Scientist: What is the target?

Colleague: A RelE/ParE family toxin from a Gemmatimonadota type II toxin-antitoxin system, or possibly one domain of it. The site combines a helical face with neighboring loops.

Scientist: Here is the target: MRVRVAFTEAAQEERREAVRFYRAANAEAARSFSREFKHELALLKARPELGTQYLEGTRRKVFPYFTYSVVYTLEENLITVHAVPHHSRDPEYWLDRIRHRRGG

And the starting 80-residue minibinder: MEDPLEFIKENFPEVYKKFEGDIKDYSRRFGGGRGAAVVAFNMAAYLNAQLPPDSPEKEKVKERLTSSSAVKSFLRFIRR

Co-folded model of the target and the binder:
């Protein structure tokens, strides 16, 4: 019963963007963000329901020290991360990623 | 002006309003002083990304990102 985590390409790019965002502000914060990101994934693998229910059947987990979130779905033992949104963005900007997948 | 949260509220009220939800969440999660440091750093990082290069406002924000006691407290706190 092993939980796996997969990232869409869009979510992977947003993860990289978040690291760059913090690095431009403070290099130590960027390292801490990267470490915290790995920790958050480990928490989700151990307890996939930790994120609150969110839009369009997704779940959302907020980072404890950073104004970013992880938006994901859970199907059996697979967590799929669809977005890593900054809290300043339109909260619904990623919805087409979910709707296209369903349509496909 | 040692309180970076008040600095942002006074000088960038539109940014303060944009992050009001985070201000409340971090205060609840970590307590007032720690919560304020966490959100103030994140708002300053956002301003650093938004402000034009070489503007006086951006230089003030950079100083706060590197030298304020609240930011130093935040950085010690997250190094664990």
């Amino acid at each position: 019963m092993r939980v796996r985590v997969a990232f869409t390409e869009a979510a992977q790019e947003e993860r990289r963007e978040a690291v760059r965002f913090y690095r431009a502000a403070n290099a130590e914060a960027a390292r801490s963000f990267s470490r915290e990101f790995k920790h958050e994934l480990a928490l989700l693998k151990a307890r996939p329901e930790l994120g609150t229910q969110y839009l369009e059947g997704t779940r959302r987990k907020v980072f404890p020290y950073f104004t970013y979130s992880v938006v994901y779905t859970l199907e059996e033992n697979l967590i799929t991360v669809h977005a890593v949104p900054h809290h300043s963005r339109d909260p619904e900007y990623w919805l087409d990623r979910i709707r296209h997948r369903r349509g496909g | 002006m040692e309180d970076p949260l008040e600095f942002i509220k006074e000088n960038f009220p539109e940014v303060y309003k944009k992050f009001e939800g985070d201000i409340k969440d971090y205060s609840r999660r970590f307590g007032g002083g720690r919560g304020a440091a966490v959100v103030a750093f994140n708002m300053a990082a956002y301003l650093n990304a938004q402000l034009p290069p070489d503007s006086p406002e951006k230089e003030k924000v950079k100083e706060r990102l590197t030298s304020s006691s609240a930011v130093k407290s935040f950085l010690r706190f997250i190094r664990r």

Colleague: All structures and outcomes here are computed, not measured. Each round mutates the binder and is compared with the working design, which only an improvement replaces.

Scientist: How does tryptophan in place of Asn42, in helix 3, affect binding?

Colleague: Predicted strength falls sharply. Asn42 hydrogen-bonds to the target's Tyr22, Thr67 and Tyr65 backbone, and packs against Phe66. With tryptophan, no reliable complex emerges; the bulky ring probably cannot fit that polar network.

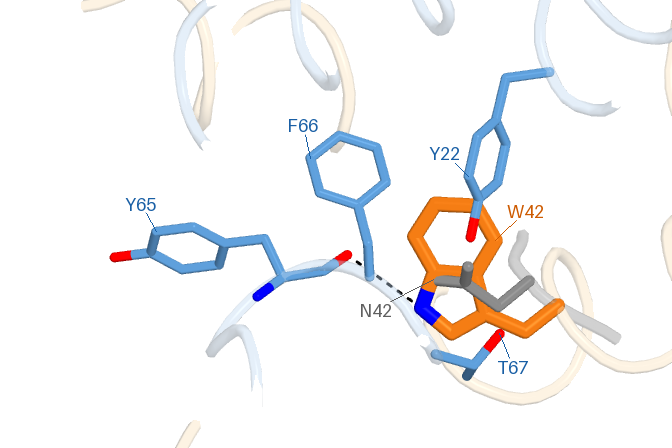
Tryptophan in place of Asn42, with the old side chain gray, the new orange, and target Tyr22, Tyr65, Phe66 and Thr67 blue. Only one of the repeated predictions is pictured each time, with dashes for its possible hydrogen bonds; the description keeps to bonds found in a majority of the models.

Scientist: Is the target held less tightly with isoleucine in place of Phe19, in helix 2?

Colleague: No, about equally, by prediction. Phenylalanine lies against target Thr67 and His86, whereas isoleucine only grazes Ser88. The binder's Met43 picks up His86 and Ser88, perhaps compensating.

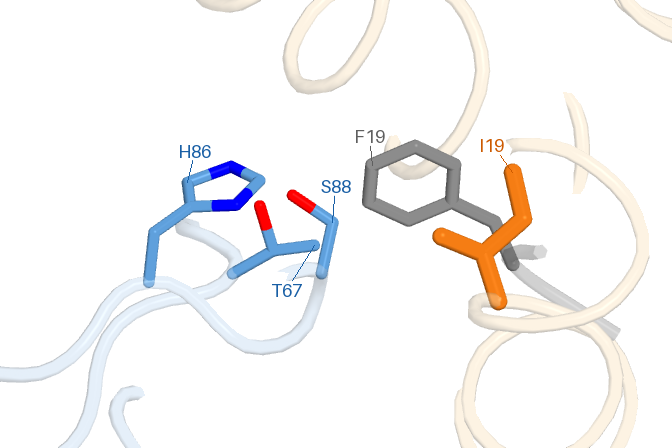
Isoleucine in place of Phe19, near target Thr67, His86 and Ser88.

Scientist: Say we put leucine in place of Ala44, in helix 3. Gain, loss or no real change?

Colleague: A predicted gain, and it enters the working design. Neither residue steadily touches the target, so direct contacts don't explain it. Leucine might improve the binder's internal packing.

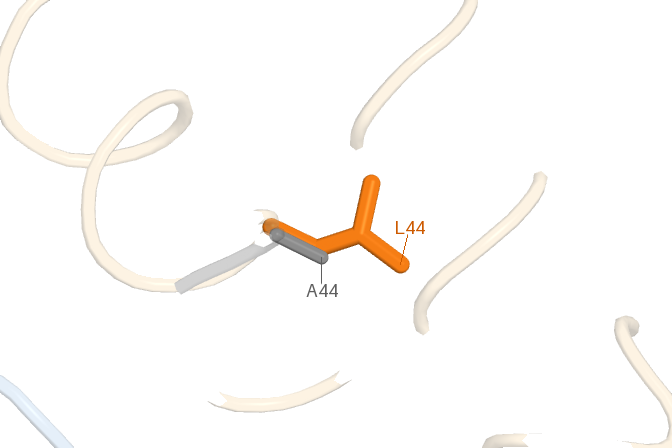
Leucine in place of Ala44, with no target residue close enough to draw.

Scientist: Is binding reinforced by aspartate in place of Asn42, arginine in place of Ala45 and tryptophan in place of Phe74?

Colleague: No, likely badly undermined, with no dependable modelled arrangement. Aspartate removes the amide's hydrogen-bond donor, arginine may crowd helix 3 against target Phe21, and tryptophan enlarges helix 5's contact residue for Phe66. Any could be responsible.

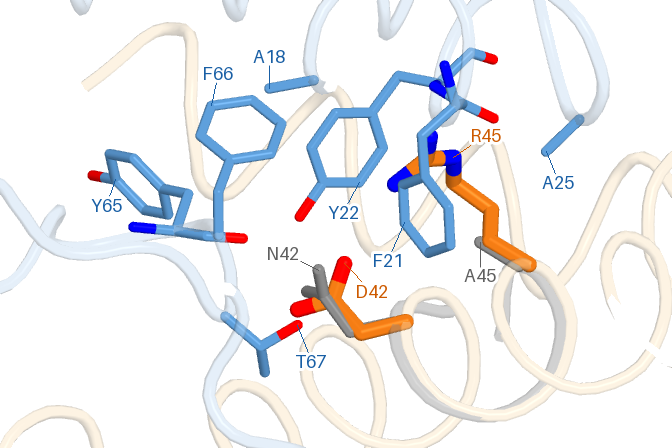
Aspartate in place of Asn42 and arginine in place of Ala45, overlaid on the earlier pose near target Phe21, Tyr22 and Thr67.

Scientist: What is the impact of leucine in place of Phe41, in helix 3?

Colleague: Computed binding weakens. The ring spans target Tyr22, Asn26 and Ala29, while leucine reaches only Ala29. Hydrophobicity alone seems insufficient here.

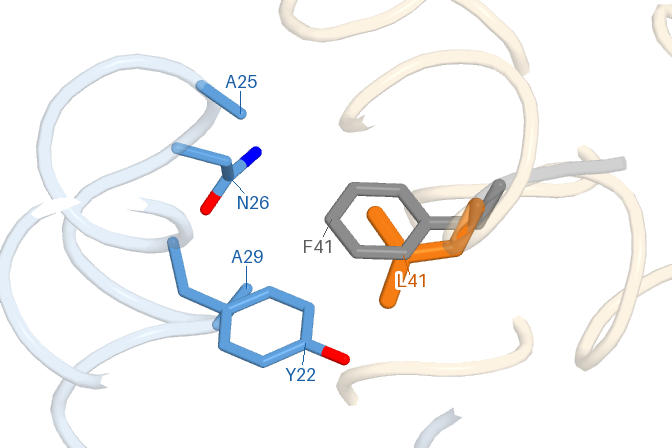
Leucine in place of Phe41, near target Tyr22, Asn26 and Ala29.

Scientist: Does histidine in place of Phe41 loosen the hold?

Colleague: Yes, greatly, in the prediction, which finds no convincing docked position. Histidine is smaller and more polar, suggesting this patch needs a ring that is both broad and nonpolar.

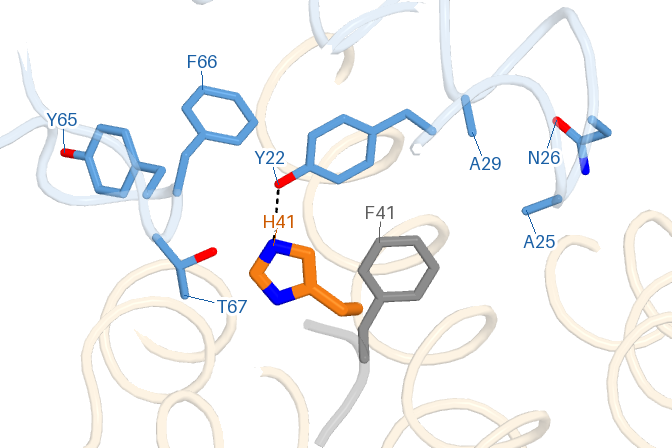
Histidine in place of Phe41, near target Tyr22, Asn26 and Ala29.

Scientist: Gain or loss from tyrosine in place of Lys18, in helix 2?

Colleague: A predicted loss. Both touch target Ser88, and tyrosine even adds a hydrogen bond to its backbone. The contacts leave the decline unexplained.

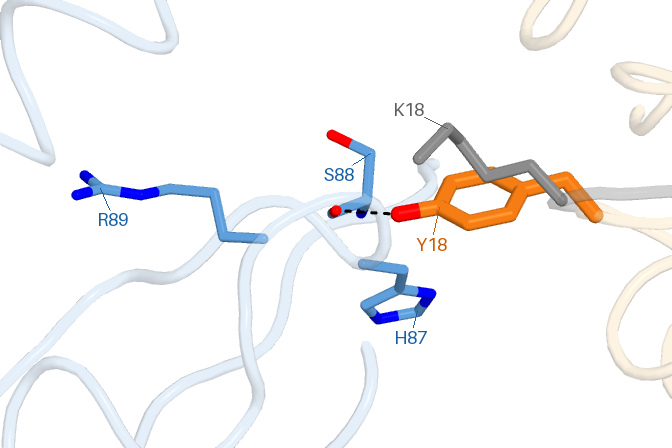
Tyrosine in place of Lys18, near target His87, Ser88 and Arg89.

Scientist: Do phenylalanine in place of Arg29, methionine in place of Phe74 and tyrosine in place of Arg79 strengthen the interaction?

Colleague: No, they likely undermine it. Position 29, in helix 2, leaves target Pro64, and position 74 leaves Phe66. In the binder's tail, tyrosine rests against target Glu28 and Arg35 but, being uncharged, forfeits the salt bridge to Glu28. These losses can't be weighed separately.

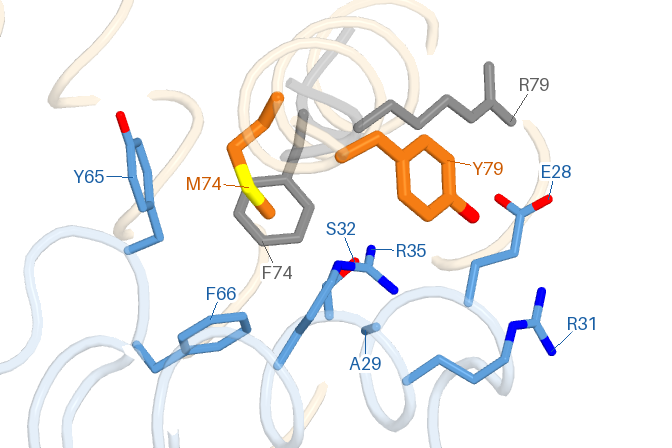
Tyrosine in place of Arg79 and methionine in place of Phe74, near target Glu28, Arg35 and Phe66.

Scientist: What follows from arginine in place of Lys18, methionine in place of Leu65 and asparagine in place of Leu75?

Colleague: Modelled strength drops steeply. Arginine adds a hydrogen bond to the target's Ser88 backbone, and methionine, in helix 4, keeps Ala25. Leu75, in helix 5, packs against target Asn26 and Glu28, while asparagine scarcely reaches Glu28. That lost nonpolar cover is a plausible but unisolated cause.

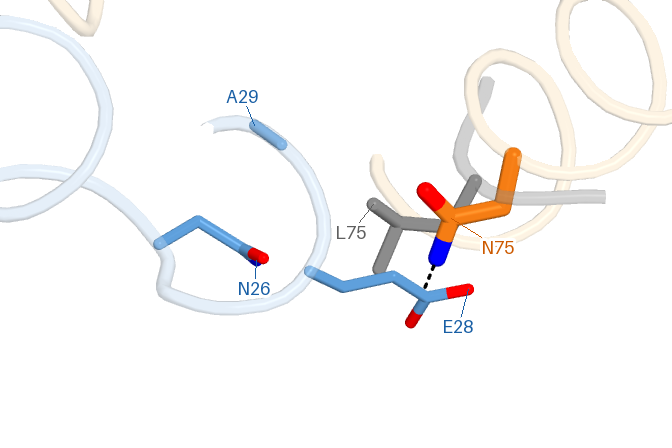
Asparagine in place of Leu75, near target Asn26, Glu28 and Ala29.

Scientist: Is binding looser with tyrosine in place of Leu65?

Colleague: Yes, it is predicted to be much looser. The ring keeps target Ala25 and adds Asn26, while the binder's Arg29 loses Pro64. Its bulk may shift the binder, though the contacts hardly explain so large a drop.

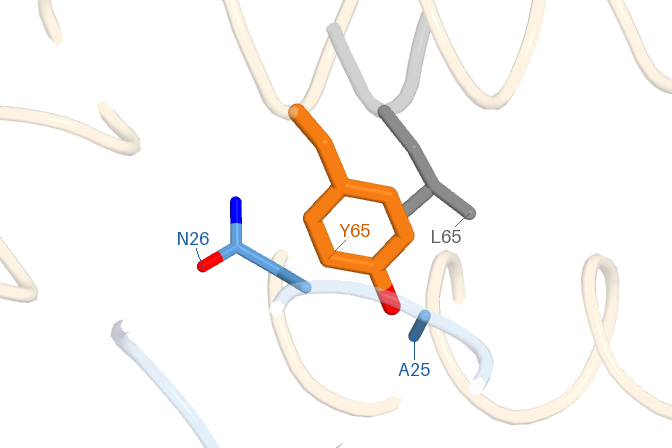
Tyrosine in place of Leu65, near target Ala25 and Asn26.

Scientist: Suppose we use glutamate in place of Asp22, in helix 2?

Colleague: No real change is expected. Packing against target Thr67 goes, but the hydrogen bond to His87 survives. Either carboxylate seems adequate.

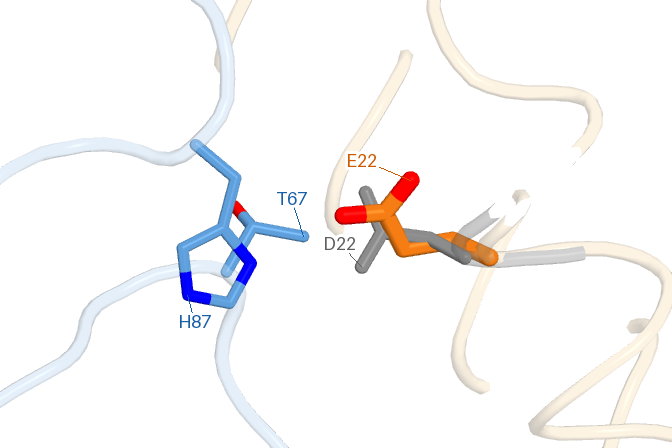
Glutamate in place of Asp22, near target Thr67 and His87.

Scientist: Is the interface reinforced by aspartate in place of Glu14, arginine in place of Glu63 and valine in place of Ile78?

Colleague: No, it is likely left as is. The first two, in helices 2 and 4, have no lasting target contact. In helix 5, the shorter valine gives up target Ala29 and Ser32, keeps Tyr65 and gains a backbone hydrogen bond to Arg35.

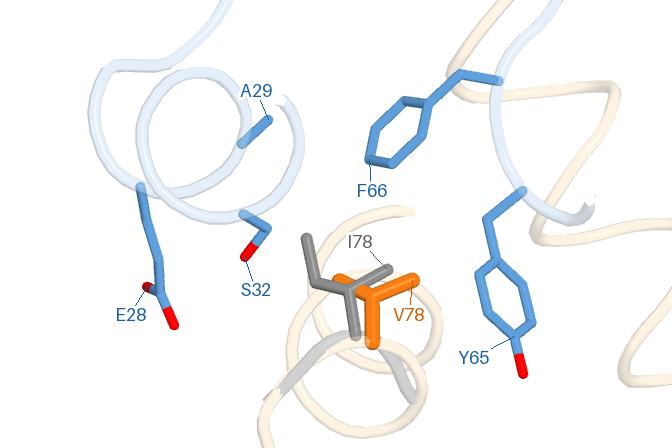
Valine in place of Ile78, near target Ala29, Ser32 and Tyr65.

Scientist: How does phenylalanine in place of Ala45 affect binding?

Colleague: Predicted strength decreases. Alanine touches just target Phe21; the ring adds Tyr22, Ala25, Asn26 and Ala29. However, the binder's Phe19, Arg29 and Phe30 lose Thr67, Pro64 and Tyr65, respectively. Extra bulk may disturb how helix 2 sits.

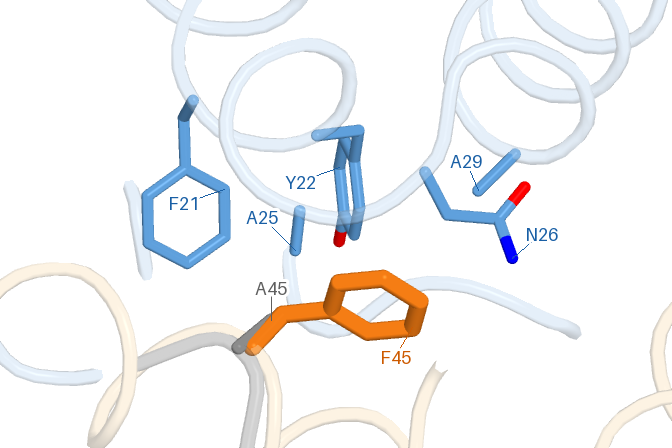
Phenylalanine in place of Ala45, near target Phe21, Tyr22 and Ala25.

Scientist: Is the grip weaker with leucine in place of Phe30, lysine in place of Arg34 and histidine in place of Arg64?

Colleague: No, it is predicted to be tighter, and all three join the working design. Leu30, in helix 2, keeps target Tyr65 but releases Pro64, which the binder's Tyr26 picks up. Lys34, in helix 3, packs against and hydrogen-bonds to Tyr65, where arginine had no stable contact. Position 64, in helix 4, stays off the target. Better enclosure of Tyr65 may help, but no mutation earns individual credit.

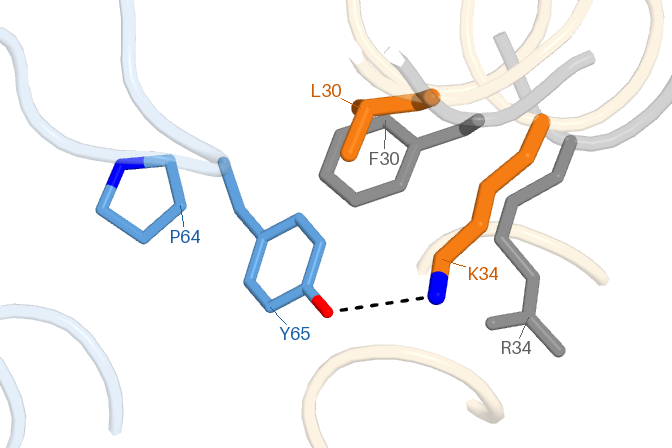
Leucine in place of Phe30 and lysine in place of Arg34, near target Pro64 and Tyr65.

Scientist: Say we engineer tryptophan in place of Ile78. Gain or loss?

Colleague: A computed loss. It keeps target Ser32 and Tyr65 and reaches Glu36 and Phe66, but loses Ala29 and the backbone hydrogen bond to Arg35. A compact branched side chain probably fits better.

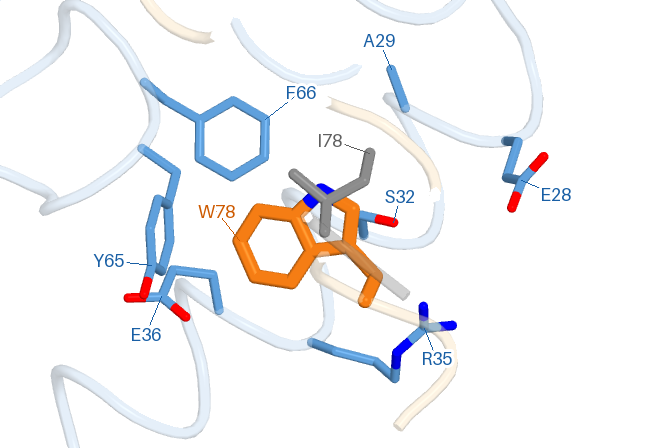
Tryptophan in place of Ile78, near target Ser32, Arg35, Glu36 and Tyr65.

Scientist: Do lysine in place of Arg29, methionine in place of Leu65 and serine in place of Arg80 reinforce binding?

Colleague: No, they likely leave it unchanged. Position 29 only brushes the target around Val62 and Phe63 either way, methionine preserves the Ala25 contact, and the binder's terminal residue stays free. So this methionine probably wasn't behind the earlier drop.

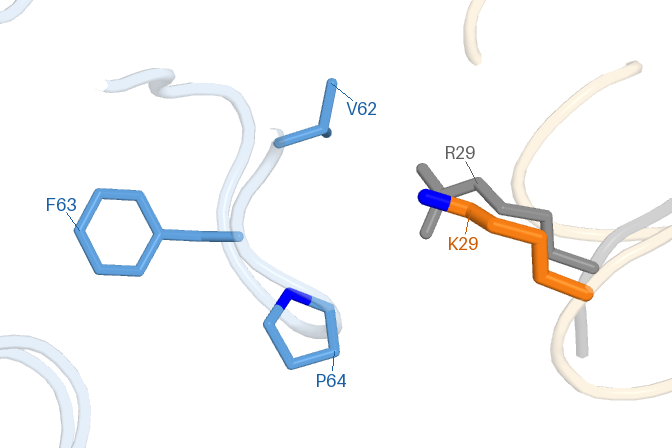
Lysine in place of Arg29, near target Val62, Phe63 and Pro64.

Scientist: What is the effect of asparagine in place of Arg29, leucine in place of Ala45 and alanine in place of Ile78?

Colleague: Expected strength decreases greatly. Asparagine loses a faint contact, leucine spreads onto target Tyr22 and Ala25, and alanine only skims Ser32, Tyr65 and Phe66. The binder's Phe41 also loses Tyr22 and Asn26. Crowding at 45 and a gap at 78 could both contribute.

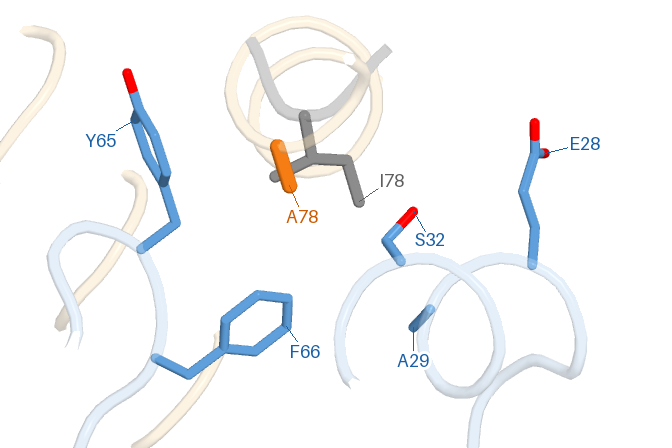
Alanine in place of Ile78, near target Ala29, Ser32, Tyr65 and Phe66.

Scientist: Is the target bound less tightly with lysine in place of Glu59, in helix 4?

Colleague: No, about equally in the model. Neither residue engages the target, presumably why reversing the charge matters little.

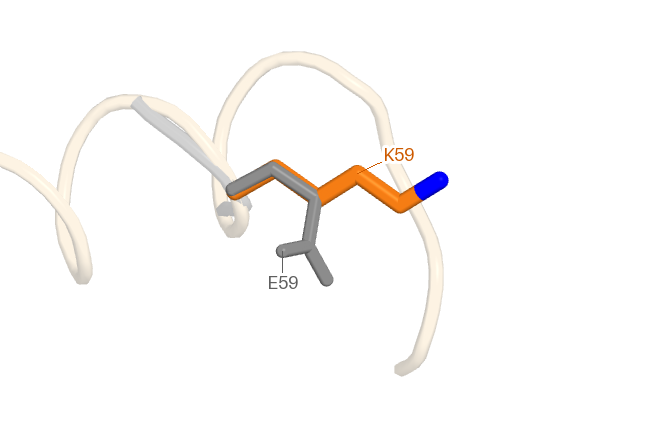
Lysine in place of Glu59, with no target residue close enough to draw.

Scientist: Gain or loss with lysine in place of Gln50, glutamine in place of Lys62 and tyrosine in place of Phe74?

Colleague: No real predicted change. The first two, in helices 3 and 4, remain off the interface. Tyrosine trades packing on target Phe66 for a hydrogen bond to the Tyr65 backbone, while the binder's Lys34 loses Tyr65. These effects may cancel.

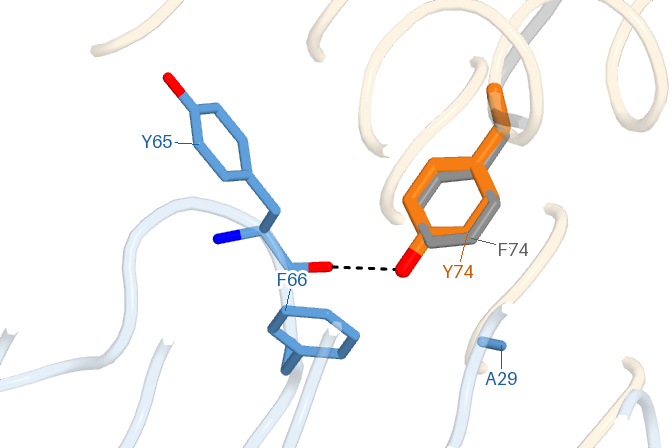
Tyrosine in place of Phe74, near target Ala29, Tyr65 and Phe66.

Scientist: Which design comes out best?

Colleague: The one carrying Leu30, Lys34, Leu44 and His64. Its modelled interface is confident, and it is predicted to bind far better than the start: MEDPLEFIKENFPEVYKKFEGDIKDYSRRLGGGKGAAVVAFNMLAYLNAQLPPDSPEKEKVKEHLTSSSAVKSFLRFIRR

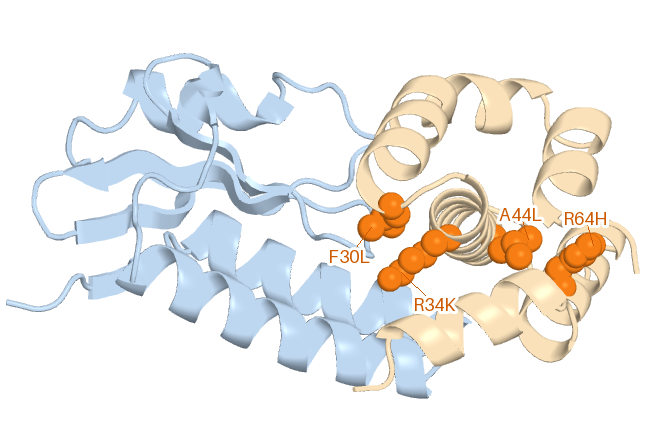
The final complex, target pale blue and binder pale orange, with side chains that differ from the start as orange spheres.

Scientist: So what does this target want from a binder?

Colleague: The predictions favor a helix 3 core: Asn42's small amide bonding to the target's Tyr22 and its Tyr65 to Thr67 loop, Phe41's nonpolar ring against the target helix, and little Ala45 beside target Phe21. They favor surrounding target Tyr65 with the binder's Leu30, Lys34, Val38, an aromatic at 74 and a compact branched residue at 78. Leucine or methionine at binder position 65, an acid at 22 and Lys18 suit the edges, with leucine at 44 helping indirectly. Keeping Leu75 and Arg79's salt bridge looks prudent, though that evidence comes from combined mutations. Avoid replacing Asn42, shrinking Phe41, or putting large rings at binder positions 18, 45, 65 and 78, where touching more of the target still weakens predicted binding.